The surface we are looking at belongs to pyrin domain-containing protein 1, from pit vipers (Crotalinae). An antibody Fv covers a stretch of its helices, where acidic side chains sit beside a hydrophobic patch, along with a neighbouring loop.

Here is the target: MSVSVRDYIGKVLRDLTDDEFRRFKANLRDYQVGPGYENIPRGQLQNADALTVSDLLISYYCEDYAMEVASAVLMASNCMPQAQMLLGR

And here is the starting Fv: VH: EVKLEESGGGLVQPGGSMKLSCVASGIILYSYAVSWVRQSPEKGLEWVAEIRGRSFSYATHYAASVKGRFTISRDDSKSSVYLQMNNLRPEDTGIYYCTTSKFKVIPMAYWGQGTSLTVSS VL: DIVLTQSPASLAVSLGQRATISCRASESLQNGNLNYLNWFQQRPGQPPKLLIYAASYLQSGVPARFSGSGSGTDFSLNIHPMEEDDTAMYFCQQSYSNVSTFGGGTKLEIK

Predicted complex (target, then binder):
């Protein structure tokens, strides 16, 4: 069965501890995204679970850029094993 | 396996034109930024131009030394990137590599073998 | 354009010793906790090969004797222990700006 980018990002984010996931959301909020894109509002991230955050990433950045943003923010959050899962896909 | 193959280099007189091609296999090219990097003994490695992938509407960027003279383009249906070089100067002489970046945080992970350009009278 | 200044231009290091190459950027390369400074190795007759990305992360297949450090504007590449296969040109490169740039290069050889 194929795994969508949305489901794959969600799976990777569920692999984070609660502390790591909070750090990921904080760093995602503050990440300087590229031209033509905007940051996900703080209110949408505050209580979002991994699958919701994956949905938001896809909604704001589409599949290809969502993978890049998620990878960079995982690296910035000291979550290198999870970042490598996205970088190697 | 990812492969990048450059072609189109050769000898050209100053003021002339040349078009380089880069054909990619083993990747879905529209997801990648593609850059041209040239090398000469005098200047080492010099980034020349880049065309972003679909996520950034294929935006292009150029080194100051080539802006207005060079045009980078892509045809994702042919898995190809091109560098049109006009008004060539002797200082444009070098080996031209194409290289791909999927993510800005891990740039230029794949390189071709290069194609040689000589601009001389 | 962001200027990258490498030093030294040439370095000879005894087998088994430490080689250190510096790269200084004219502007900060930092976005949050990430530094968009990368290191490339180029052996004679070959295209460049990515060694280190984001200042300190090893690319797949690169031996652990390579390490990168630094932040903001000041960065270093370390090779320890120096091996014969490490004779090459080394370049830093910034991917922070839409207009990327390379350092001038450092020739590294066995003493």
């Amino acid at each position: 069965m194929s795994v969508s980018v949305r489901d794959y990002i969600g799976k990777v984010l569920r692999d984070l501890t609660d502390d790591e996931f909070r750090r990921f959301k904080a760093n995602l909020r503050d990440y300087q995204v590229g031209p033509g894109y905007e940051n996900i509002p703080r209110g949408q991230l505050q209580n979002a679970d991994a699958l919701t955050v994956s949905d938001l990433l896809i909604s704001y950045y589409c599949e290809d850029y969502a993978m890049e943003v998620a990878s960079a923010v995982l690296m910035a959050s000291n979550c290198m094993p999870q970042a490598q899962m996205l970088l190697g896909r | 396996e990812v492969k990048l193959e450059e072609s189109g280099g050769g000898l050209v007189q100053p003021g002339g034109s040349m078009k380089l091609s880069c054909v990619a296999s083993g990747i879905i090219l529209y997801s990648y930024a593609v850059s041209w990097v040239r090398q000469s003994p005098e200047k080492g490695l010099e980034w020349v131009a880049e065309i972003r992938g679909r996520s950034f509407s294929y935006a292009t960027h150029y080194a100051a030394s080539v802006k207005g003279r060079f045009t980078i383009s892509r045809d994702d249906s042919k898995s190809s990137v091109y560098l049109q070089m006009n008004n060539l100067r002797p200082e444009d002489t070098g080996i031209y590599y194409c290289t791909t970046s999927k993510f800005k945080v891990i740039p230029m992970a794949y390189w071709g073998q290069g194609t040689s350009l000589t601009v001389s009278s | 354009d962001i200027v990258l200044t490498q030093s030294p231009a040439s370095l000879a290091v005894s087998l088994g010793q430490r080689a250190t190459i510096s790269c200084r950027a004219s502007e900060s390369l930092q976005n949050g906790n990430l530094n968009y400074l990368n290191w490339f190795q180029q052996r004679p007759g070959q295209p460049p090969k990515l060694l280190i990305y984001a200042a300190s992360y090893l690319q797949s297949g690169v031996p652990a004797r390579f390490s990168g450090s630094g932040s903001g504007t000041d960065f270093s590449l370390n090779i320890h222990p120096m091996e014969e296969d490490d004779t090459a040109m080394y370049f830093c490169q910034q991917s922070y700006s839409n207009v990327s740039t390379f350092g001038g290069g450092t020739k590294l050889e066995i003493k």

Every structure and change in binding that follows comes from computation, with nothing measured. Numbering runs sequentially along each chain, not by an antibody scheme. Binder residues carry VH or VL, and unlabelled residues are the target's.

At the outset, CDR-H2 meets the loop around Y37, CDR-H3 lies across M67, E68, M75 and L87, and the light chain covers Y31, Q32 and the patch from A72 to M80. We compare each variant with the incumbent, the best design so far, and carry mutations forward only if it wins.

We begin with VL L34E + Y57F, which by the model's reckoning binds far more weakly than the incumbent. VL L34 rests on A72, M75 and A76, and VL Y57 on M75 and M80. No reliable pose emerges, so we have no new contacts to read, but a charged glutamate is plausibly costly on such a greasy patch.

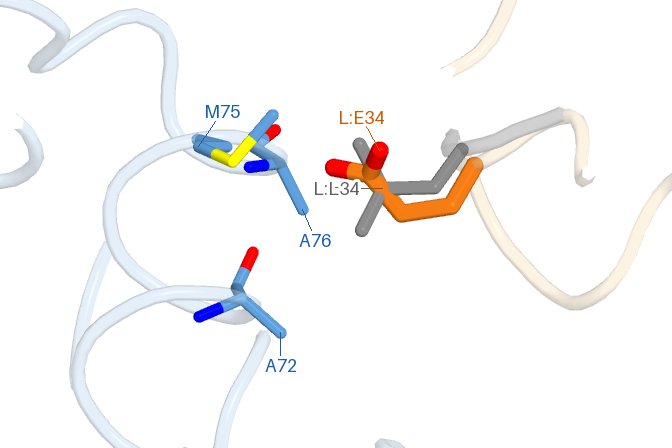
VL L34E laid onto the earlier pose near A72, M75 and A76, with the old side chain gray, the new one orange and target residues blue. Here and below, any dashes link polar atoms that lie close in one sampled model; the text counts only contacts that most of the models share.

With VH F56D and VL Y53H + Y57A, predicted affinity falls steeply. In the incumbent, VH F56 lies against G34, P35, Y37 and Y65, while both VL tyrosines cover M75 and M80, and the framework residue VL Y53 also hydrogen-bonds to Q84. The variant cannot be placed confidently, perhaps because it gives up hydrophobic surface on both chains.

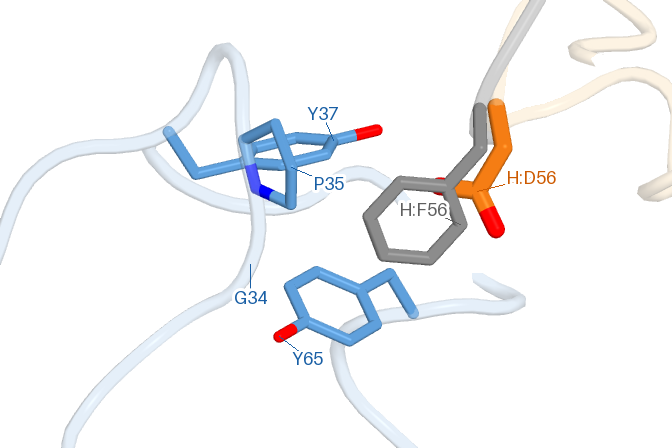
VH F56D laid onto the earlier pose, beside G34, P35, Y37 and Y65.

For VH K102R + A109L, both in CDR-H3, the binding outlook is likely positive. The lysine only grazed E68 and R89, whereas the arginine forms a salt bridge with D64. VH 109 makes no steady contact either way. Arginine's reach and broad charged group may suit this acidic edge, though an indirect effect of the leucine remains possible. This becomes our incumbent.

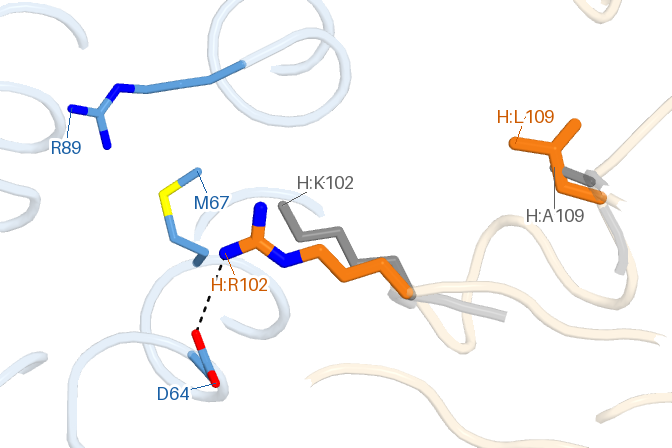
VH K102R + A109L, with D64, M67 and R89.

Under VH S55L + F56Y, the interface is expected to become much weaker. VH S55 had a backbone hydrogen bond to Y37, and VH F56 sat against G34, Y37 and Y65. Added bulk may crowd this CDR-H2 turn, but without a trustworthy pose that is a guess.

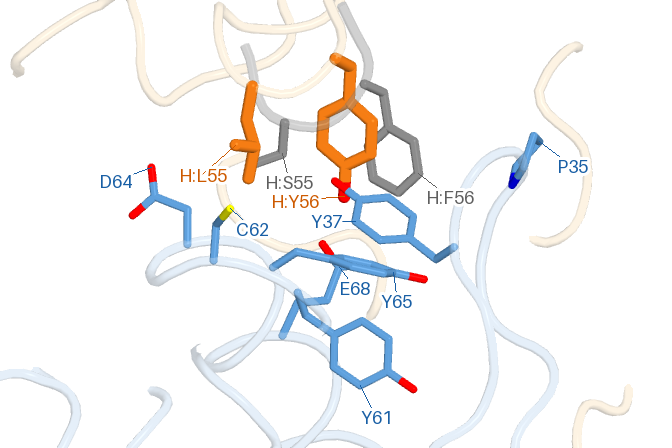
VH S55L + F56Y, with target residues including Y37, D64 and Y65.

VH F103I with VL L34V + Y36P is reckoned a far weaker binder. The original residues touch M67, E68 and L87 from VH F103, the A72 patch from VL L34, and Y31 through a hydrogen bond from VL Y36. The new pose is uncertain. Smaller side chains could leave gaps, and proline could distort the backbone.

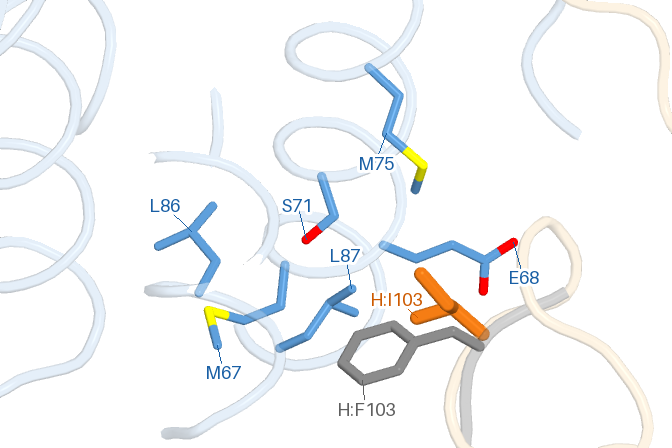
VH F103I, with M67, E68, L87 and their neighbours.

As a result of VH F56V and VL N33W + Y36L, computed affinity drops sharply. The tryptophan keeps a hydrogen bond to A76 and spreads onto S77 and N78, and VH R52 gains a salt bridge with E68. But the valine holds only Y65, and the hydrogen bonds from VL Y36 to Y31, VL N31 to Q32 and VH K104 to E68 disappear. The new contacts apparently cannot pay for the old.

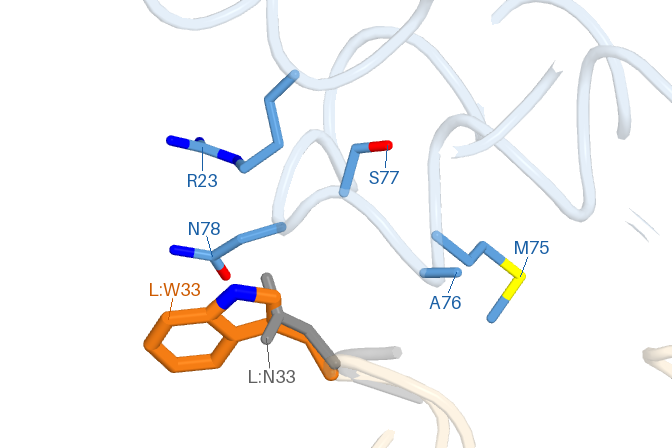
VL N33W near A76, S77 and N78, with the old binder laid onto the new pose.

The outlook for VH S55M + F56Y + F103I is strongly negative. Methionine keeps the backbone bond to Y37 and adds packing on D64 and Y65. However, the tyrosine retains only Y65 and the isoleucine lets go of M67. CDR-H3 also loses its salt bridge to D64, its backbone bond to E68 and the contact of VH I106 with L87. Both loops seem less well seated.

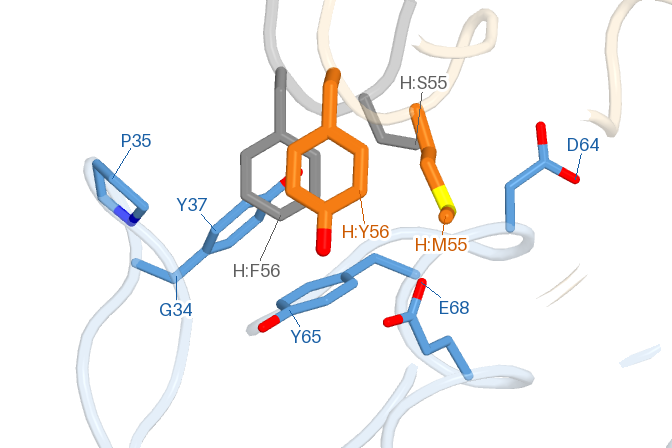
VH S55M + F56Y, with G34, P35, Y37, D64, Y65 and E68.

Under VH F56L + R102V and VL Y96R, the modelled interface weakens greatly. The new CDR-L3 arginine hydrogen-bonds to Q32, which the tyrosine only brushed. Meanwhile the leucine loses G34, the valine cannot form the salt bridge to D64, and VH S31 loses its bond to D64 too. The heavy-chain losses probably outweigh the gain.

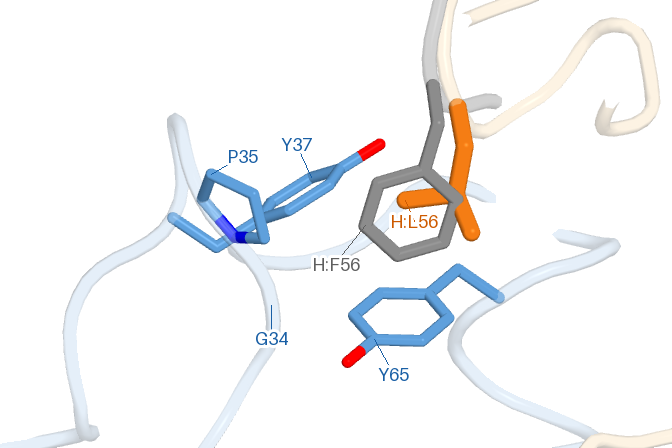
VH F56L, with G34, P35, Y37 and Y65.

By the model's reckoning, VH S57N + K104R with VL S100T binds about as well as the incumbent, which stays. VH 57 and VL 100 make no steady contact before or after. VH 104 bonds to E68 through backbone, an interaction that arginine preserves. VH R102 trades its D64 salt bridge for a hydrogen bond to the backbone of R89, so that bridge looks replaceable.

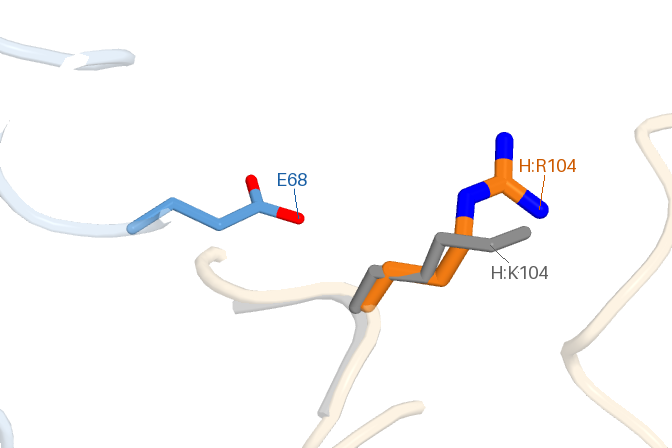
VH K104R, with E68.

With VH S31R + F103R, predicted affinity decreases substantially. The serine in CDR-H1 hydrogen-bonded to D64, but the arginine hardly reaches it. At VH 103, arginine keeps E68 and L87 and loses M67. Positive charge near acidic residues is apparently not enough: a small donor and a flat hydrophobic ring seem to fit these places better.

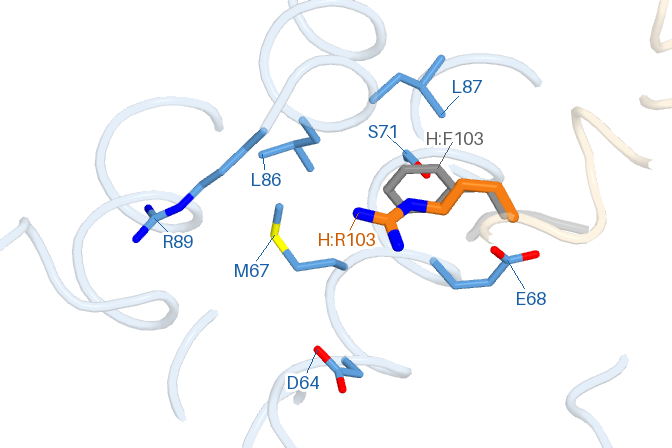
VH F103R, with target residues including M67, E68 and L87.

For VH F56I + R102T, the binding outlook is decidedly negative. Isoleucine merely skims Y65, threonine merely skims E68, and D64 loses its bonds to both VH 102 and VH S31. Contacts appear elsewhere, including a salt bridge from VH R52 to E68, but they do not seem to compensate.

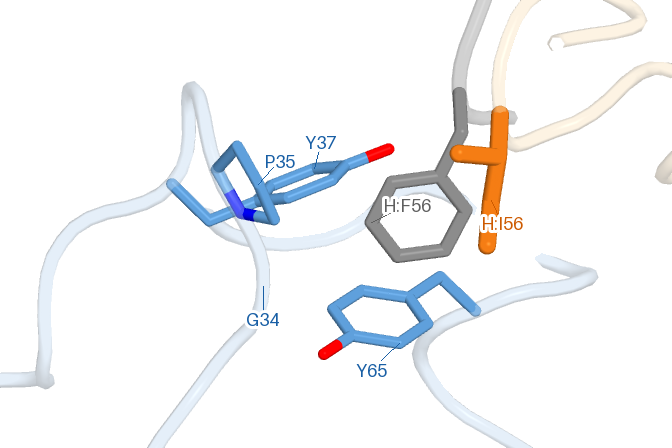
VH F56I, with G34, P35, Y37 and Y65.

Under VH F56L and VL N31D, the interface is expected to weaken. The leucine touches only Y65. VL N31 had rested on Y31 and Q32 and hydrogen-bonded to the backbone of Q32, while aspartate, whose side chain cannot donate a hydrogen bond, scarcely meets Q32. VL Y36 also loses its bond to Y31. Either mutation could be responsible.

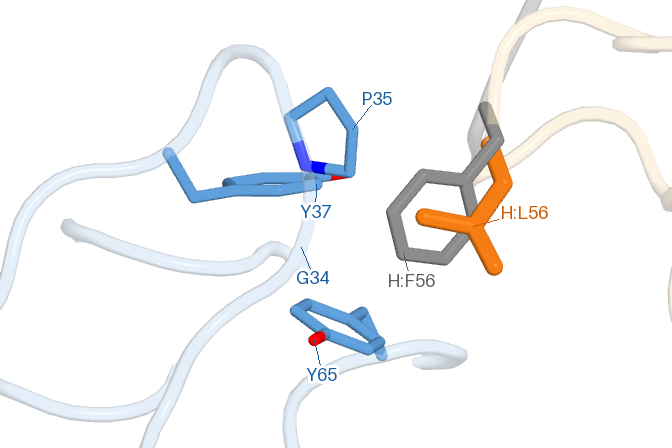
VH F56L beside G34, P35, Y37 and Y65.

The model rates VH S55R + F56I a much weaker binder. The arginine lies along D64 and Y65 and forms a salt bridge with E68, which sounds attractive. Yet the backbone bond to Y37 goes, the isoleucine has no steady contact, and VH S31 and VH R102 both release D64. CDR-H2 appears to have traded away its hold on the target's loop.

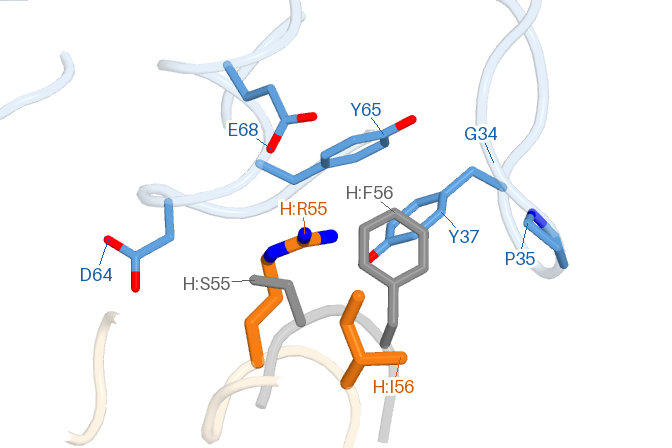
VH S55R + F56I, with G34, P35, Y37, D64, Y65 and E68.

As a result of VH R52S + K104R and VL G32V, predicted affinity increases. VH 52 has no steady contact in either form, VH 104 keeps its backbone bond to E68, and VH R102 loses its salt bridge to D64. The new packing is in CDR-L1, where glycine made no steady contact and valine now nestles against N27, D30 and Y31. Since VH K104R already appeared in a neutral variant, the valine is the likeliest contributor, though it is not tested alone. We carry all three mutations into the new incumbent.

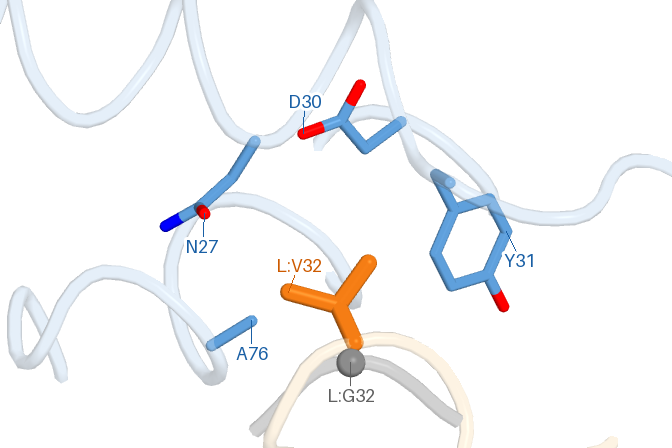
VL G32V, with N27, D30, Y31 and A76.

The outlook for VL L34I + Y36F + Y57Q is likely neutral, and the incumbent stands. Isoleucine stays on M75 and exchanges A72 for A76. Phenylalanine lacks the hydroxyl that bonded to Y31, and glutamine keeps M80 but not M75. These losses seem affordable, perhaps because VL 34 remains a sizeable hydrophobe covering the patch.

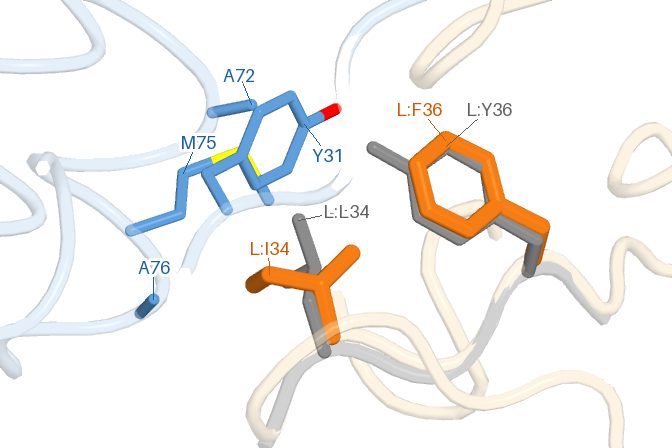
VL L34I + Y36F, with Y31, A72, M75 and A76.

Under VH Y30T + I106Y and VL Y57I, the computed interface is about as strong as before, so we keep the incumbent. VH Y30 had only a glancing contact with D64 to lose, and tyrosine at VH 106 covers L87 as isoleucine did. VL I57 keeps M80 but not M75, while VL Y53 shifts from M80 toward L87. This side of the site appears to accept several packing arrangements.

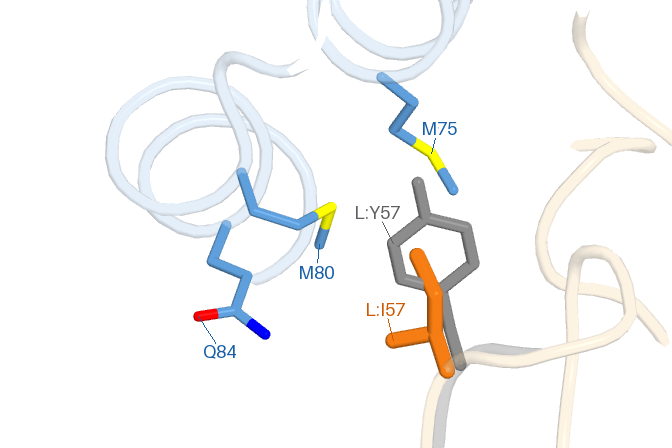
VL Y57I, with M75, M80 and Q84.

By the model's reckoning, VH S31A + F56I binds more weakly than the incumbent. Alanine has no hydroxyl to offer D64. Isoleucine retains Y65 but leaves G34, P35 and Y37, suggesting that a branched side chain cannot span the surface the ring covers.

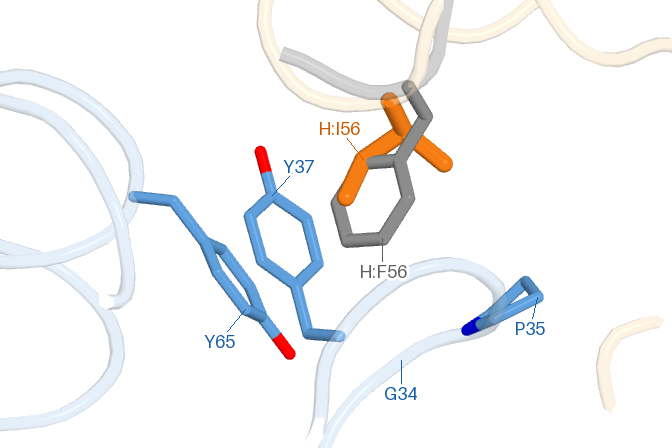
VH F56I near G34, P35, Y37 and Y65.

With VH S55L + F56Y and VL N33Q, predicted affinity falls a long way. The leucine touches D64 but gives up the bond to Y37, the tyrosine keeps only Y65, and VH S31 loses D64. The longer glutamine misses the asparagine's hydrogen bond to the backbone of A76. Similar chemistry, it seems, does not guarantee similar fit.

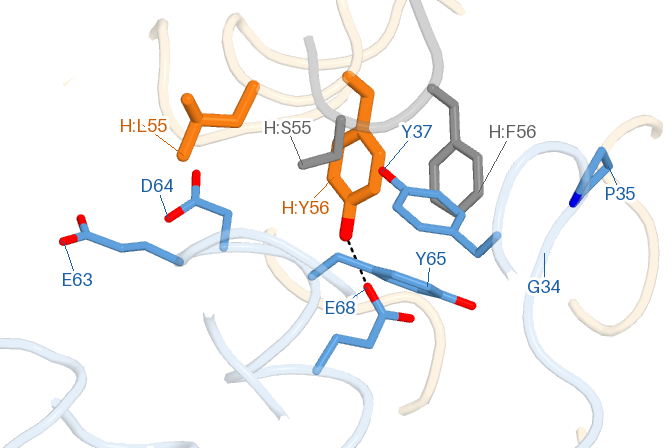
VH S55L + F56Y, with target residues including G34, P35, Y37, D64 and Y65.

That leaves the design carrying VH R52S + K102R + K104R + A109L and VL G32V as the best overall. It has a confidently modelled interface and is predicted to bind far better than the start.

Its sequence is: VH: EVKLEESGGGLVQPGGSMKLSCVASGIILYSYAVSWVRQSPEKGLEWVAEISGRSFSYATHYAASVKGRFTISRDDSKSSVYLQMNNLRPEDTGIYYCTTSRFRVIPMLYWGQGTSLTVSS VL: DIVLTQSPASLAVSLGQRATISCRASESLQNVNLNYLNWFQQRPGQPPKLLIYAASYLQSGVPARFSGSGSGTDFSLNIHPMEEDDTAMYFCQQSYSNVSTFGGGTKLEIK

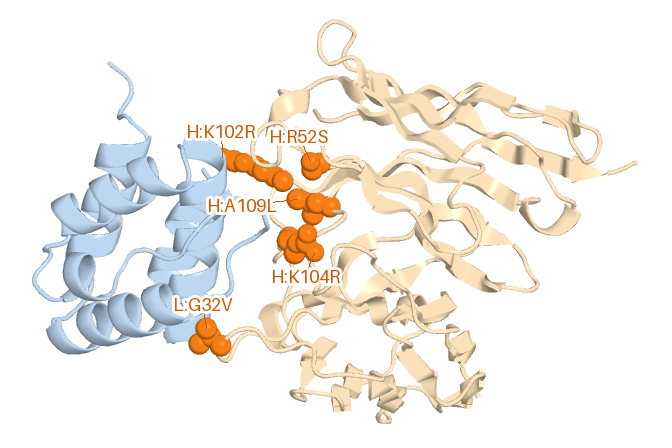
The final complex, with the target pale blue, the binder pale orange and side chains that differ from the start as orange spheres.

So what does this target want? The predictions favor phenylalanine at VH 56, spanning G34, P35, Y37 and Y65, and at VH 103, over M67, E68 and L87. Every variant replacing either does worse, although each also carries other mutations. With the same caveat, they favor small serines at VH 31, bonding to D64, and VH 55, beside Y37. Arginine is favored at VH 102, where it ends up bonding to the backbone of R89, and either lysine or arginine serves at VH 104.

On the light chain, the predictions favor a compact hydrophobe, valine, at VL 32 against N27, D30 and Y31, flanked by asparagines at VL 31 and VL 33 that bond to the target's backbone. The patch around M75, M80 and L87 suits hydrophobic cover, from leucine or isoleucine at VL 34 along with VH V105, VH I106 and VL Y53. There is some freedom at VL 36, VL 57 and VH 106.

What they discourage is charge on the hydrophobic patches, bulk at VH 55, and new salt bridges bought at the expense of existing packing and backbone hydrogen bonds.